Client: My target is an H-type lectin domain-containing protein from Anaerotignum, possibly just one domain of it: MKPNADCTVFNRIYDPVNRKYNWQAKTINGVFWQGGTGAKVGKSGMREDNETIIFIPFSSVEQLTLLPEDKIIRGISNATSPDGLKGVLTVMAVDTFDFGSPDMQHWEVVAK

The starting design is a 74-residue minibinder: MDLYRRIFADRRARRKFFSGVYSLLYEIENEEDLERLISFLREVYEDLEDRRDKAIFKFNYGLFLEEYEARKRR

Computed backbone of the complex, before any changes:
Amino acid sequence: MKPNADCTVFNRIYDPVNRKYNWQAKTINGVFWQGGTGAKVGKSGMREDNETIIFIPFSSVEQLTLLPEDKIIRGISNATSPDGLKGVLTVMAVDTFDFGSPDMQHWEVVAK
Amino acid sequence: MDLYRRIFADRRARRKFFSGVYSLLYEIENEEDLERLISFLREVYEDLEDRRDKAIFKFNYGLFLEEYEARKRR
């Protein structure tokens, strides 16, 4: 399978000097971006769920330190902060699939 | 196939399912039994209705198939 996207993640980092949270940006080449995948059909004609699933192969990044409330966007960005960017998603959950051969190992990120 | 829909809607159950499937790739020695496993997984995929569940299944099933094919070429 071939990746269909790249992404940029923003980790929230506490700055003790200024007593505020800052962001640390990292770009990741080669991810699988699955937007708009949680739709369910009900009697009310429910609209598509806005949850996004991102699969990040272990080979695409040496170390992923992504936690709930961190941010992620599709594509490569030079921004140092998610503030004011369009398409910013908030990480809801991260699961590590560290079983199978190295080529099978990945993270599953849920964001919305 | 109602059980499988419930399993694949639950993140933790889904993860455990694929953990087991991935391990079976290395534990099953009989090629015919591996082909039966592959056929079963395809049937589960075809039975899923939720687009998110299908997308997640498709990704993990695709990884399984790639590893299976790579193993055959060794």
């Amino acid at each position: 399978m071939k990746p269909n996207a790249d992404c940029t993640v923003f980790n929230r980092i506490y700055d003790p000097v200024n007593r505020k949270y800052n962001w640390q940006a990292k770009t990741i080449n080669g991810v699988f971006w699955q937007g708009g995948t949680g739709a369910k059909v009900g009697k009310s004609g429910m609209r598509e769920d806005n949850e996004t699933i991102i699969f990040i192969p272990f080979s695409s990044v040496e170390q992923l330190t992504l936690l709930p409330e961190d941010k992620i966007i599709r594509g490569i960005s030079n921004a140092t902060s998610p503030d004011g960017l369009k398409g910013v998603l908030t990480v809801m959950a991260v699961d590590t699939f560290d079983f199978g051969s190295p080529d099978m190992q990945h993270w599953e990120v849920v964001a919305k | 196939m109602d059980l499988y829909r419930r399993i694949f809607a639950d993140r933790r159950a889904r993860r455990k399912f694929f953990s087991g499937v991935y391990s079976l790739l290395y534990e099953i020695e009989n090629e015919e039994d591996l082909e039966r496993l592959i056929s079963f997984l395809r049937e589960v995929y075809e039975d899923l209705e939720d687009r998110r569940d299908k997308a997640i299944f498709k990704f993990n099933y695709g990884l399984f198939l790639e590893e299976y094919e790579a193993r055959k070429r060794r």

Where do they meet?

Consultant: All structures and binding outcomes here are computed, not measured. Binder helices 2 and 4 lie across the target's strands and neighbouring loops. On helix 2, R11, R14 and R15 form salt bridges with target D95, E108 and D98, respectively, while S19 and Y22 touch target F99. On helix 4, I56, F59 and L63 cover a largely hydrophobic patch of target M1, F32, I53, F55, M104 and H106. Each trial mutates the reference, meaning the best binder so far.

Client: What does L63→A + E67→L do?

Consultant: Predicted affinity decreases sharply. In the reference, L63 rests against target M1 and M104, while E67 touches that same M104 and hydrogen-bonds to target S101. The variant cannot be placed reliably. Alanine offers less packing surface and leucine's side chain cannot hydrogen-bond, so either mutation could be responsible.

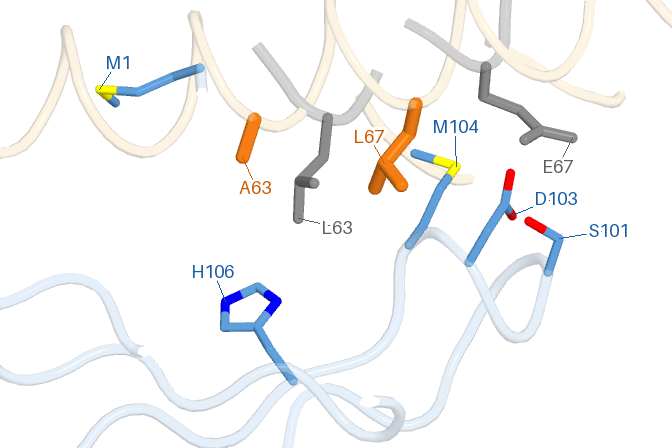
L63→A + E67→L near target M1, S101 and M104, with old side chains gray, new ones orange and target residues blue. Only one of the repeated predictions is pictured each time, with dashes for its possible hydrogen bonds; only those that persist from model to model count as bonds in the text.

Client: And R52→N + E67→F?

Consultant: That pair is expected to hurt. R52, on helix 4, has a salt bridge to target E51, packing against target I53 and a backbone hydrogen bond to target T37. The new contacts are uncertain, but asparagine lacks the charge for that bridge, and phenylalanine cannot replace the bond to target S101.

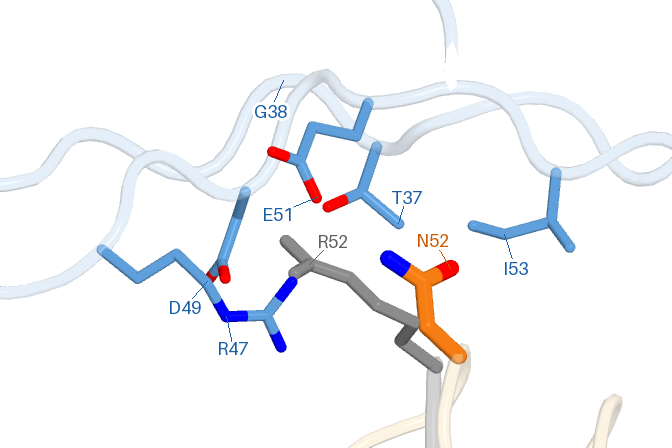
R52→N beside target T37, E51 and I53.

Client: What about F59→M alone?

Consultant: Predicted affinity decreases greatly. The binder's F59 ring sits among target M1, F32, F55 and H106, and with methionine no dependable binding arrangement emerges. A flexible chain probably substitutes poorly for a flat ring among these aromatic neighbours.

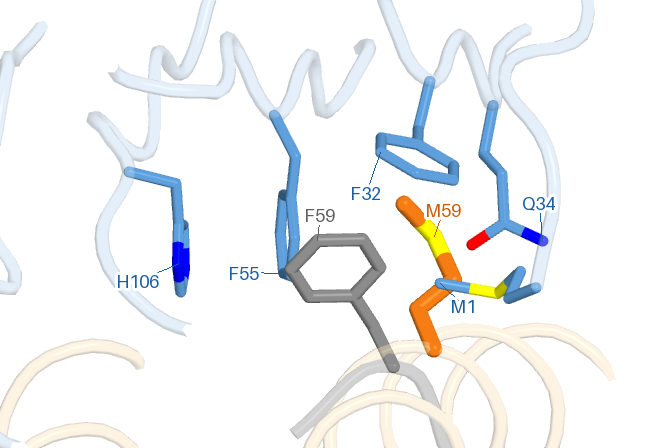
F59→M among target M1, F32, F55 and H106.

Client: How does F59→I + E67→Q fare?

Consultant: It is expected to hurt badly, leaving the binder's placement unresolved. Branched isoleucine may fit poorly where the ring meets target F32 and F55. Glutamine could in principle still bond to target S101, but its effect is not isolated.

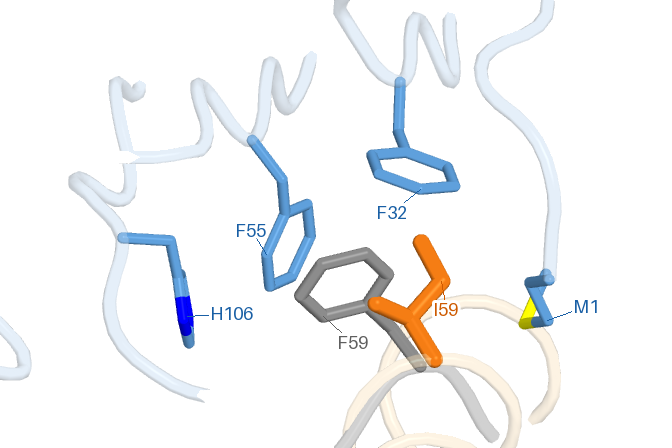
F59→I facing target F32, F55 and H106.

Client: And F59→W + E67→Y?

Consultant: There is a large decrease in predicted affinity, with no trustworthy new contacts. Tryptophan may be too bulky beside target F32 and F55, though tyrosine could also disturb the contacts with target S101 and M104.

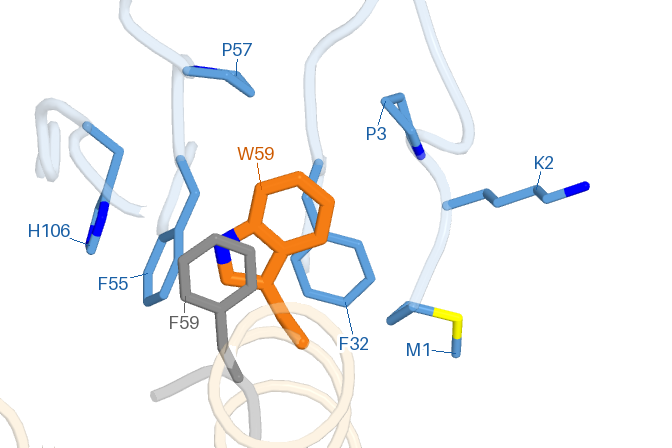
F59→W with target M1, F32, F55, P57 and H106.

Client: What happens with R11→A + E66→Y?

Consultant: Predicted affinity decreases. Binder R11 lies against target A93 and pairs with target D95, while E66, on helix 4, touches target M1 and hydrogen-bonds to its backbone. The variant's position is unclear, but losing either polar link could matter.

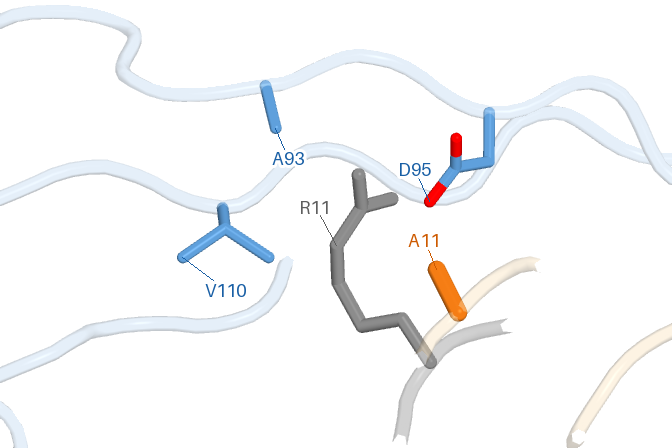
R11→A near target A93 and D95.

Client: How about R15→I + F59→L?

Consultant: Together they are expected to hurt severely, and no convincing complex emerges. Besides pairing with target D98, binder R15 bonds to the backbone of target T96 and touches target F99. Isoleucine removes the charged, hydrogen-bonding group, while leucine removes the ring beside target F55. Both losses may contribute.

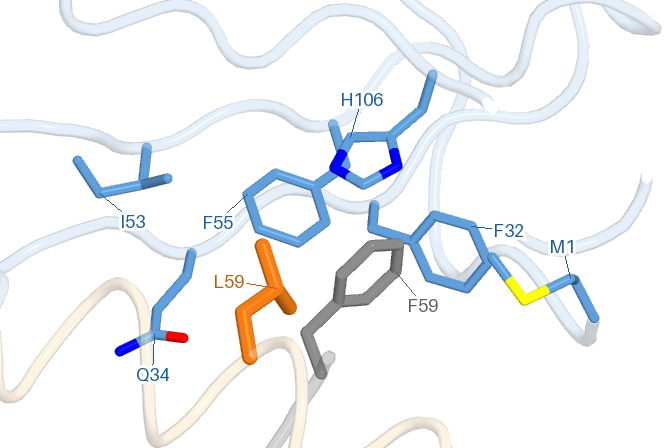
F59→L among target M1, F32, F55 and H106.

Client: What comes of Y22→K + L63→K?

Consultant: Predicted affinity decreases steeply. Binder Y22 covers target F99 and M104, and L63 covers target M1 and M104. Where the lysines would sit is uncertain, but putting charges against these oily side chains is probably costly.

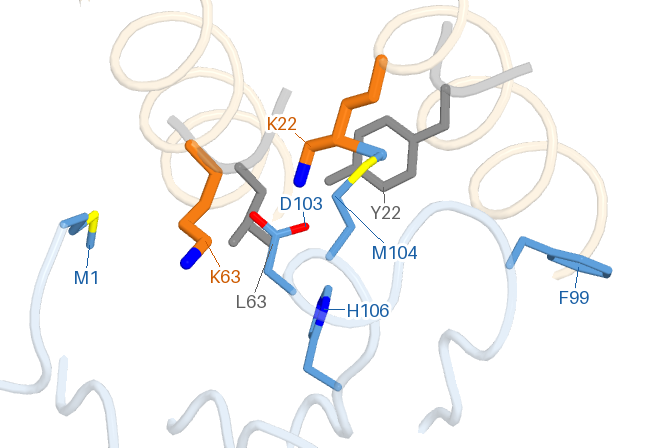
Y22→K + L63→K around target M1, F99 and M104.

Client: And Y22→W by itself?

Consultant: It is expected to hurt. Tyrosine's packing against target F99 and M104 gives way to no well-defined arrangement. Tryptophan is still aromatic, so its size or shape may be the problem.

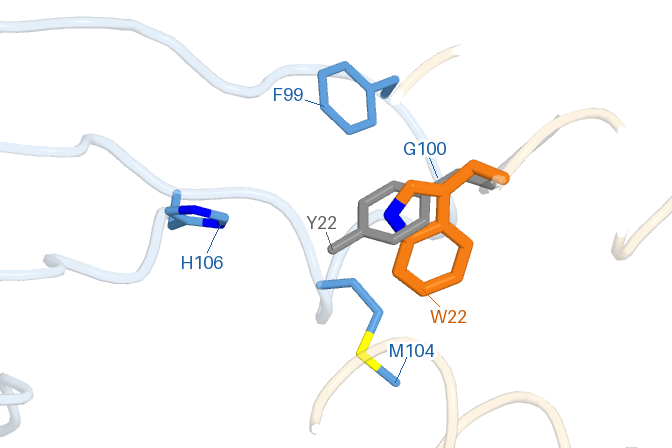
Y22→W beside target F99, G100 and M104.

Client: What does S19→K + A70→K give?

Consultant: Predicted affinity increases, and this becomes the reference. K19 touches target F99, as serine does. On helix 4, A70 has no consistent partner, whereas K70 forms a salt bridge with target D103. Binder D50 loses its contact with target K40. The new bridge is a plausible cause of the gain, but neither mutation is isolated.

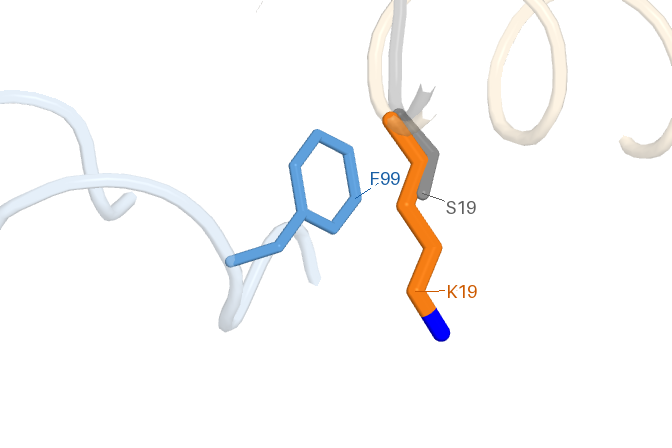
S19→K next to target F99.

Client: How does Y22→H + F59→H compare with that?

Consultant: It is expected to hurt considerably. H22 keeps the contact with target M104 but loses target F99. H59 still touches target M1, F32, F55 and H106. Histidine is smaller and more polar, so it may pack less favorably even where the neighbours stay the same.

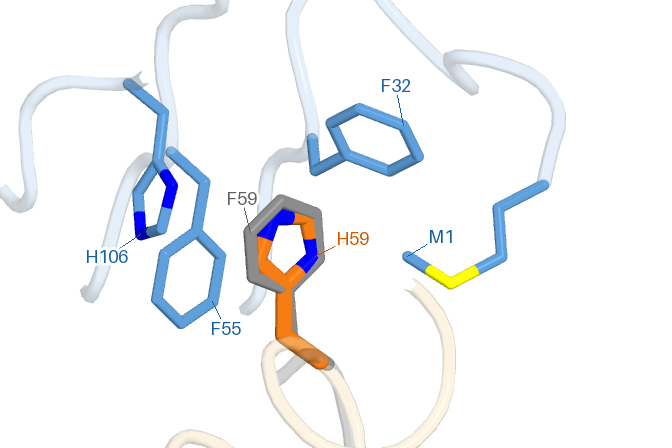
F59→H amid target M1, F32, F55 and H106.

Client: What about K19→F?

Consultant: Predicted affinity decreases. Either side chain touches target F99. Elsewhere, binder A55 gains contact with target Q34, but R11 loses its packing against target D95, and binder D50 approaches the similarly charged target D49. Those shifts may be the cost, since the local contact does not explain it.

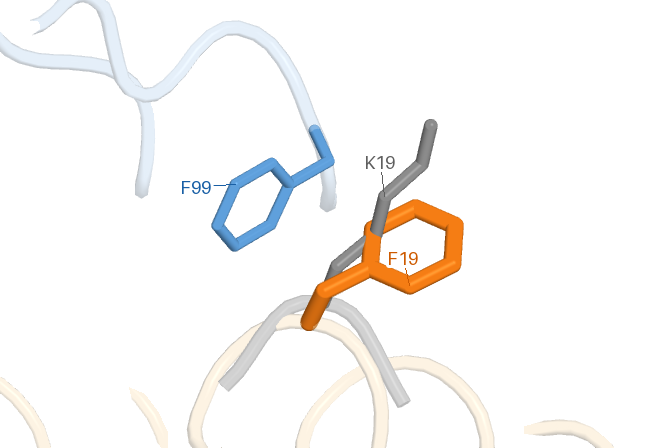
K19→F alongside target F99.

Client: And N60→T + E66→V?

Consultant: These are expected to hurt a great deal, with no reliable placement. N60, on helix 4, only grazes target F97 and H106. Valine cannot reproduce E66's side-chain bond to target M1, and both new residues branch close to the backbone, which may weaken the helix.

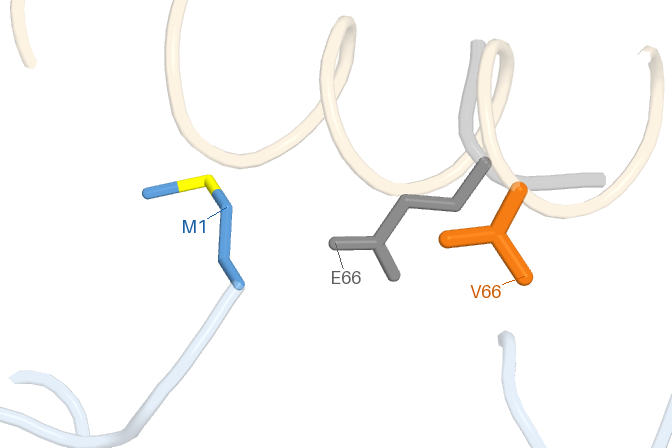
E66→V beside target M1.

Client: What follows from R15→K + E66→D?

Consultant: Predicted affinity is essentially unchanged, so the reference stays. K15 keeps the bond to target T96 and the packing against target F97 and F99, but loses the bridge to target D98. D66 still bonds to target M1 without packing against it. The retained backbone bonds may matter more than the lost contacts.

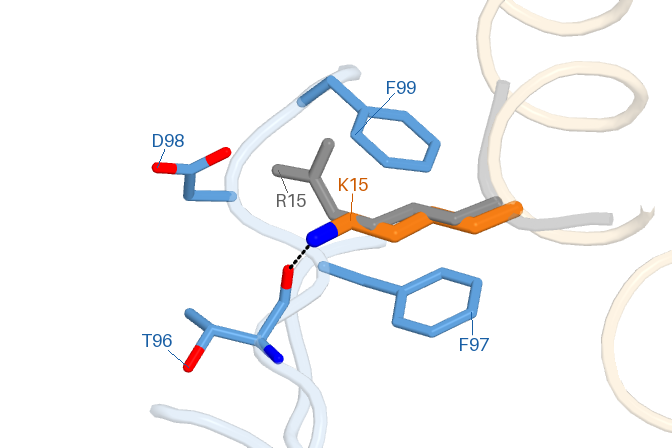
R15→K along target T96, F97, D98 and F99.

Client: How about F59→Y?

Consultant: This mutation is expected to help, and it is carried forward. Y59 retains the contacts with target M1, F32, F55 and H106. Binder R52 and A55 gain packing against target R47 and Q34, respectively, while R11 loses its packing against target D95. Keeping the six-membered ring probably preserves the fit, but the added hydroxyl has no evident partner to explain the gain.

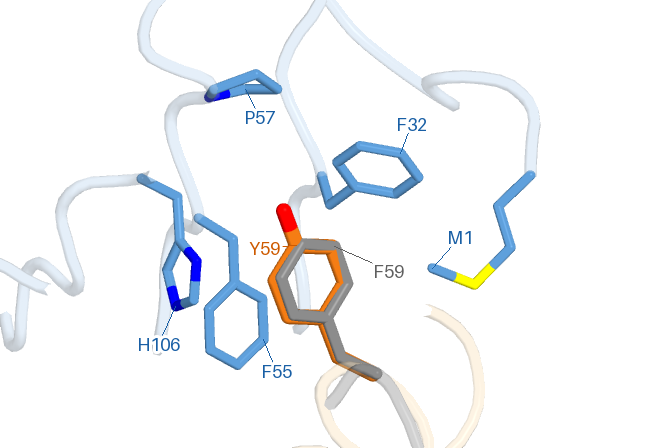
F59→Y among target M1, F32, F55, P57 and H106.

Client: And Y59→Q + L63→Q?

Consultant: Predicted affinity decreases drastically, and the binder has no clear seat. Polar, flexible glutamines probably cannot replace the ring and leucine that cover target M1, F32, F55, M104 and H106.

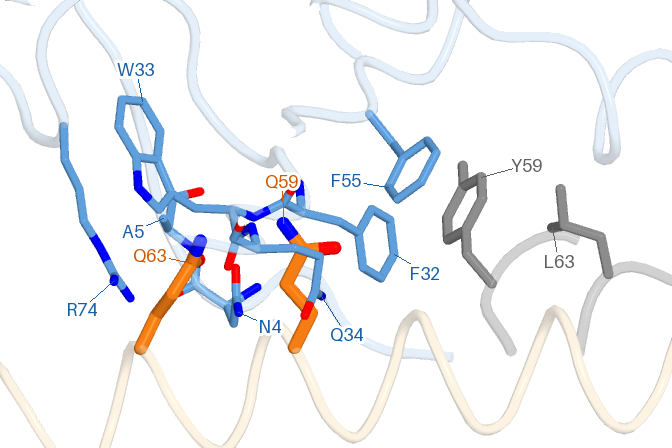
Y59→Q + L63→Q laid onto the earlier design's pose, with target F32, W33, Q34 and F55.

Client: What does R51→I + L63→F do?

Consultant: It is expected to hurt heavily. R51, on helix 4, merely brushes target G38, whereas L63 nestles against target M1 and M104. Phenylalanine may crowd those methionines, but the new geometry is uncertain and R51→I could contribute too.

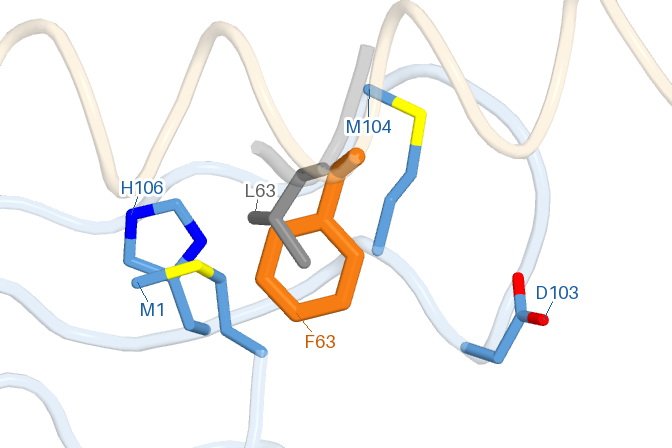
L63→F near target M1, M104 and H106.

Client: What about Y22→F + A55→I?

Consultant: Predicted affinity increases, and both mutations join the reference. F22 keeps target F99 and M104 and adds target G100. On helix 4, A55 touches only target Q34, while I55 also reaches target I53 and F55. Binder F18, I56 and N60 gain packing against target F99, E108 and F97, respectively. Target R47 loses its salt bridge with binder D50, along with its contact with the like-charged binder R52. Fuller hydrophobic packing is a likely explanation, though the credit belongs to the pair.

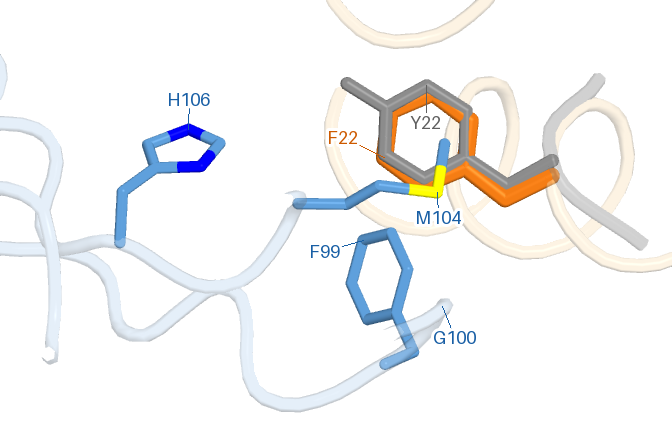
Y22→F beside target F99, G100 and M104.

Client: And R15→E + E49→D?

Consultant: Predicted affinity decreases strongly. E15 retains only the contact with target F99, losing those with target T96, F97 and D98. In a binder loop, E49's faint contact with target K40 disappears. Binder F18 and N60 also part from target F97, and N60 loses its hydrogen bond to target H106. Since lysine at 15 is tolerated without the salt bridge, repulsion from target D98 or the lost backbone bond seems a likelier cause, although E49→D may share the blame.

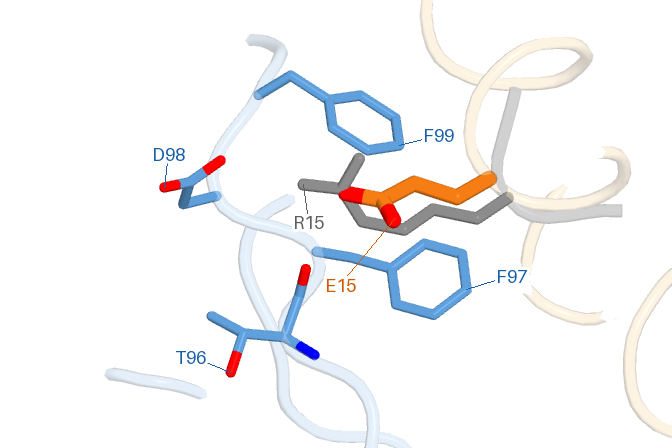
R15→E facing target T96, F97, D98 and F99.

Client: Which design comes out best overall?

Consultant: The one carrying S19→K + Y22→F + A55→I + F59→Y + A70→K. Its predicted affinity is far higher than the starting design's, and its interface is modelled with confidence: MDLYRRIFADRRARRKFFKGVFSLLYEIENEEDLERLISFLREVYEDLEDRRDKIIFKYNYGLFLEEYEKRKRR

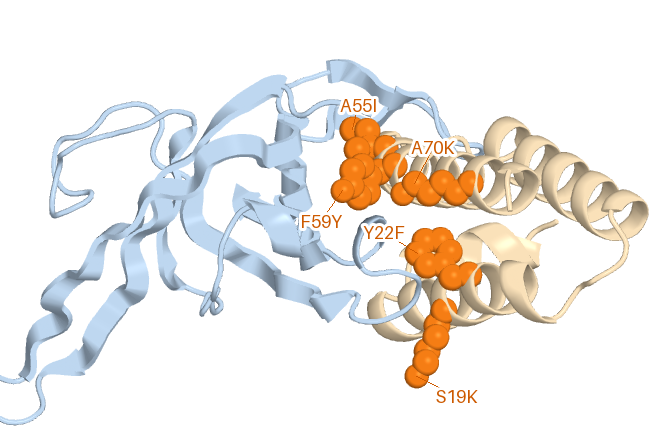
The whole final complex, with the target pale blue, the binder pale orange and side chains that differ from the start as orange spheres.

Client: So what does this target want from a binder?

Consultant: The predictions favor a closely fitted hydrophobic centre. That means a six-membered aromatic ring at binder position 59, preferably tyrosine, against target F32, F55 and H106, and leucine at 63 against target M1 and M104. They also favor phenylalanine at 22, by target F99, together with isoleucine at 55, by target I53 and F55.

Around that centre, they favor positive side chains at binder positions 11, 14, 15, 52 and 70, facing target D95, E108, D98, E51 and D103, respectively, and lysine over phenylalanine at 19. Binder positions 15, 60, 66 and 67 supply hydrogen bonds. Most of these outer preferences rest on paired mutations or modelled contacts alone, so they are less certain.

The predictions argue against methionine at 59 and tryptophan at 22. On the evidence of paired mutations, they also discourage other ring shapes or ringless residues at 59, strongly polar side chains in the centre, shrinking or enlarging L63, and a negative charge at 15.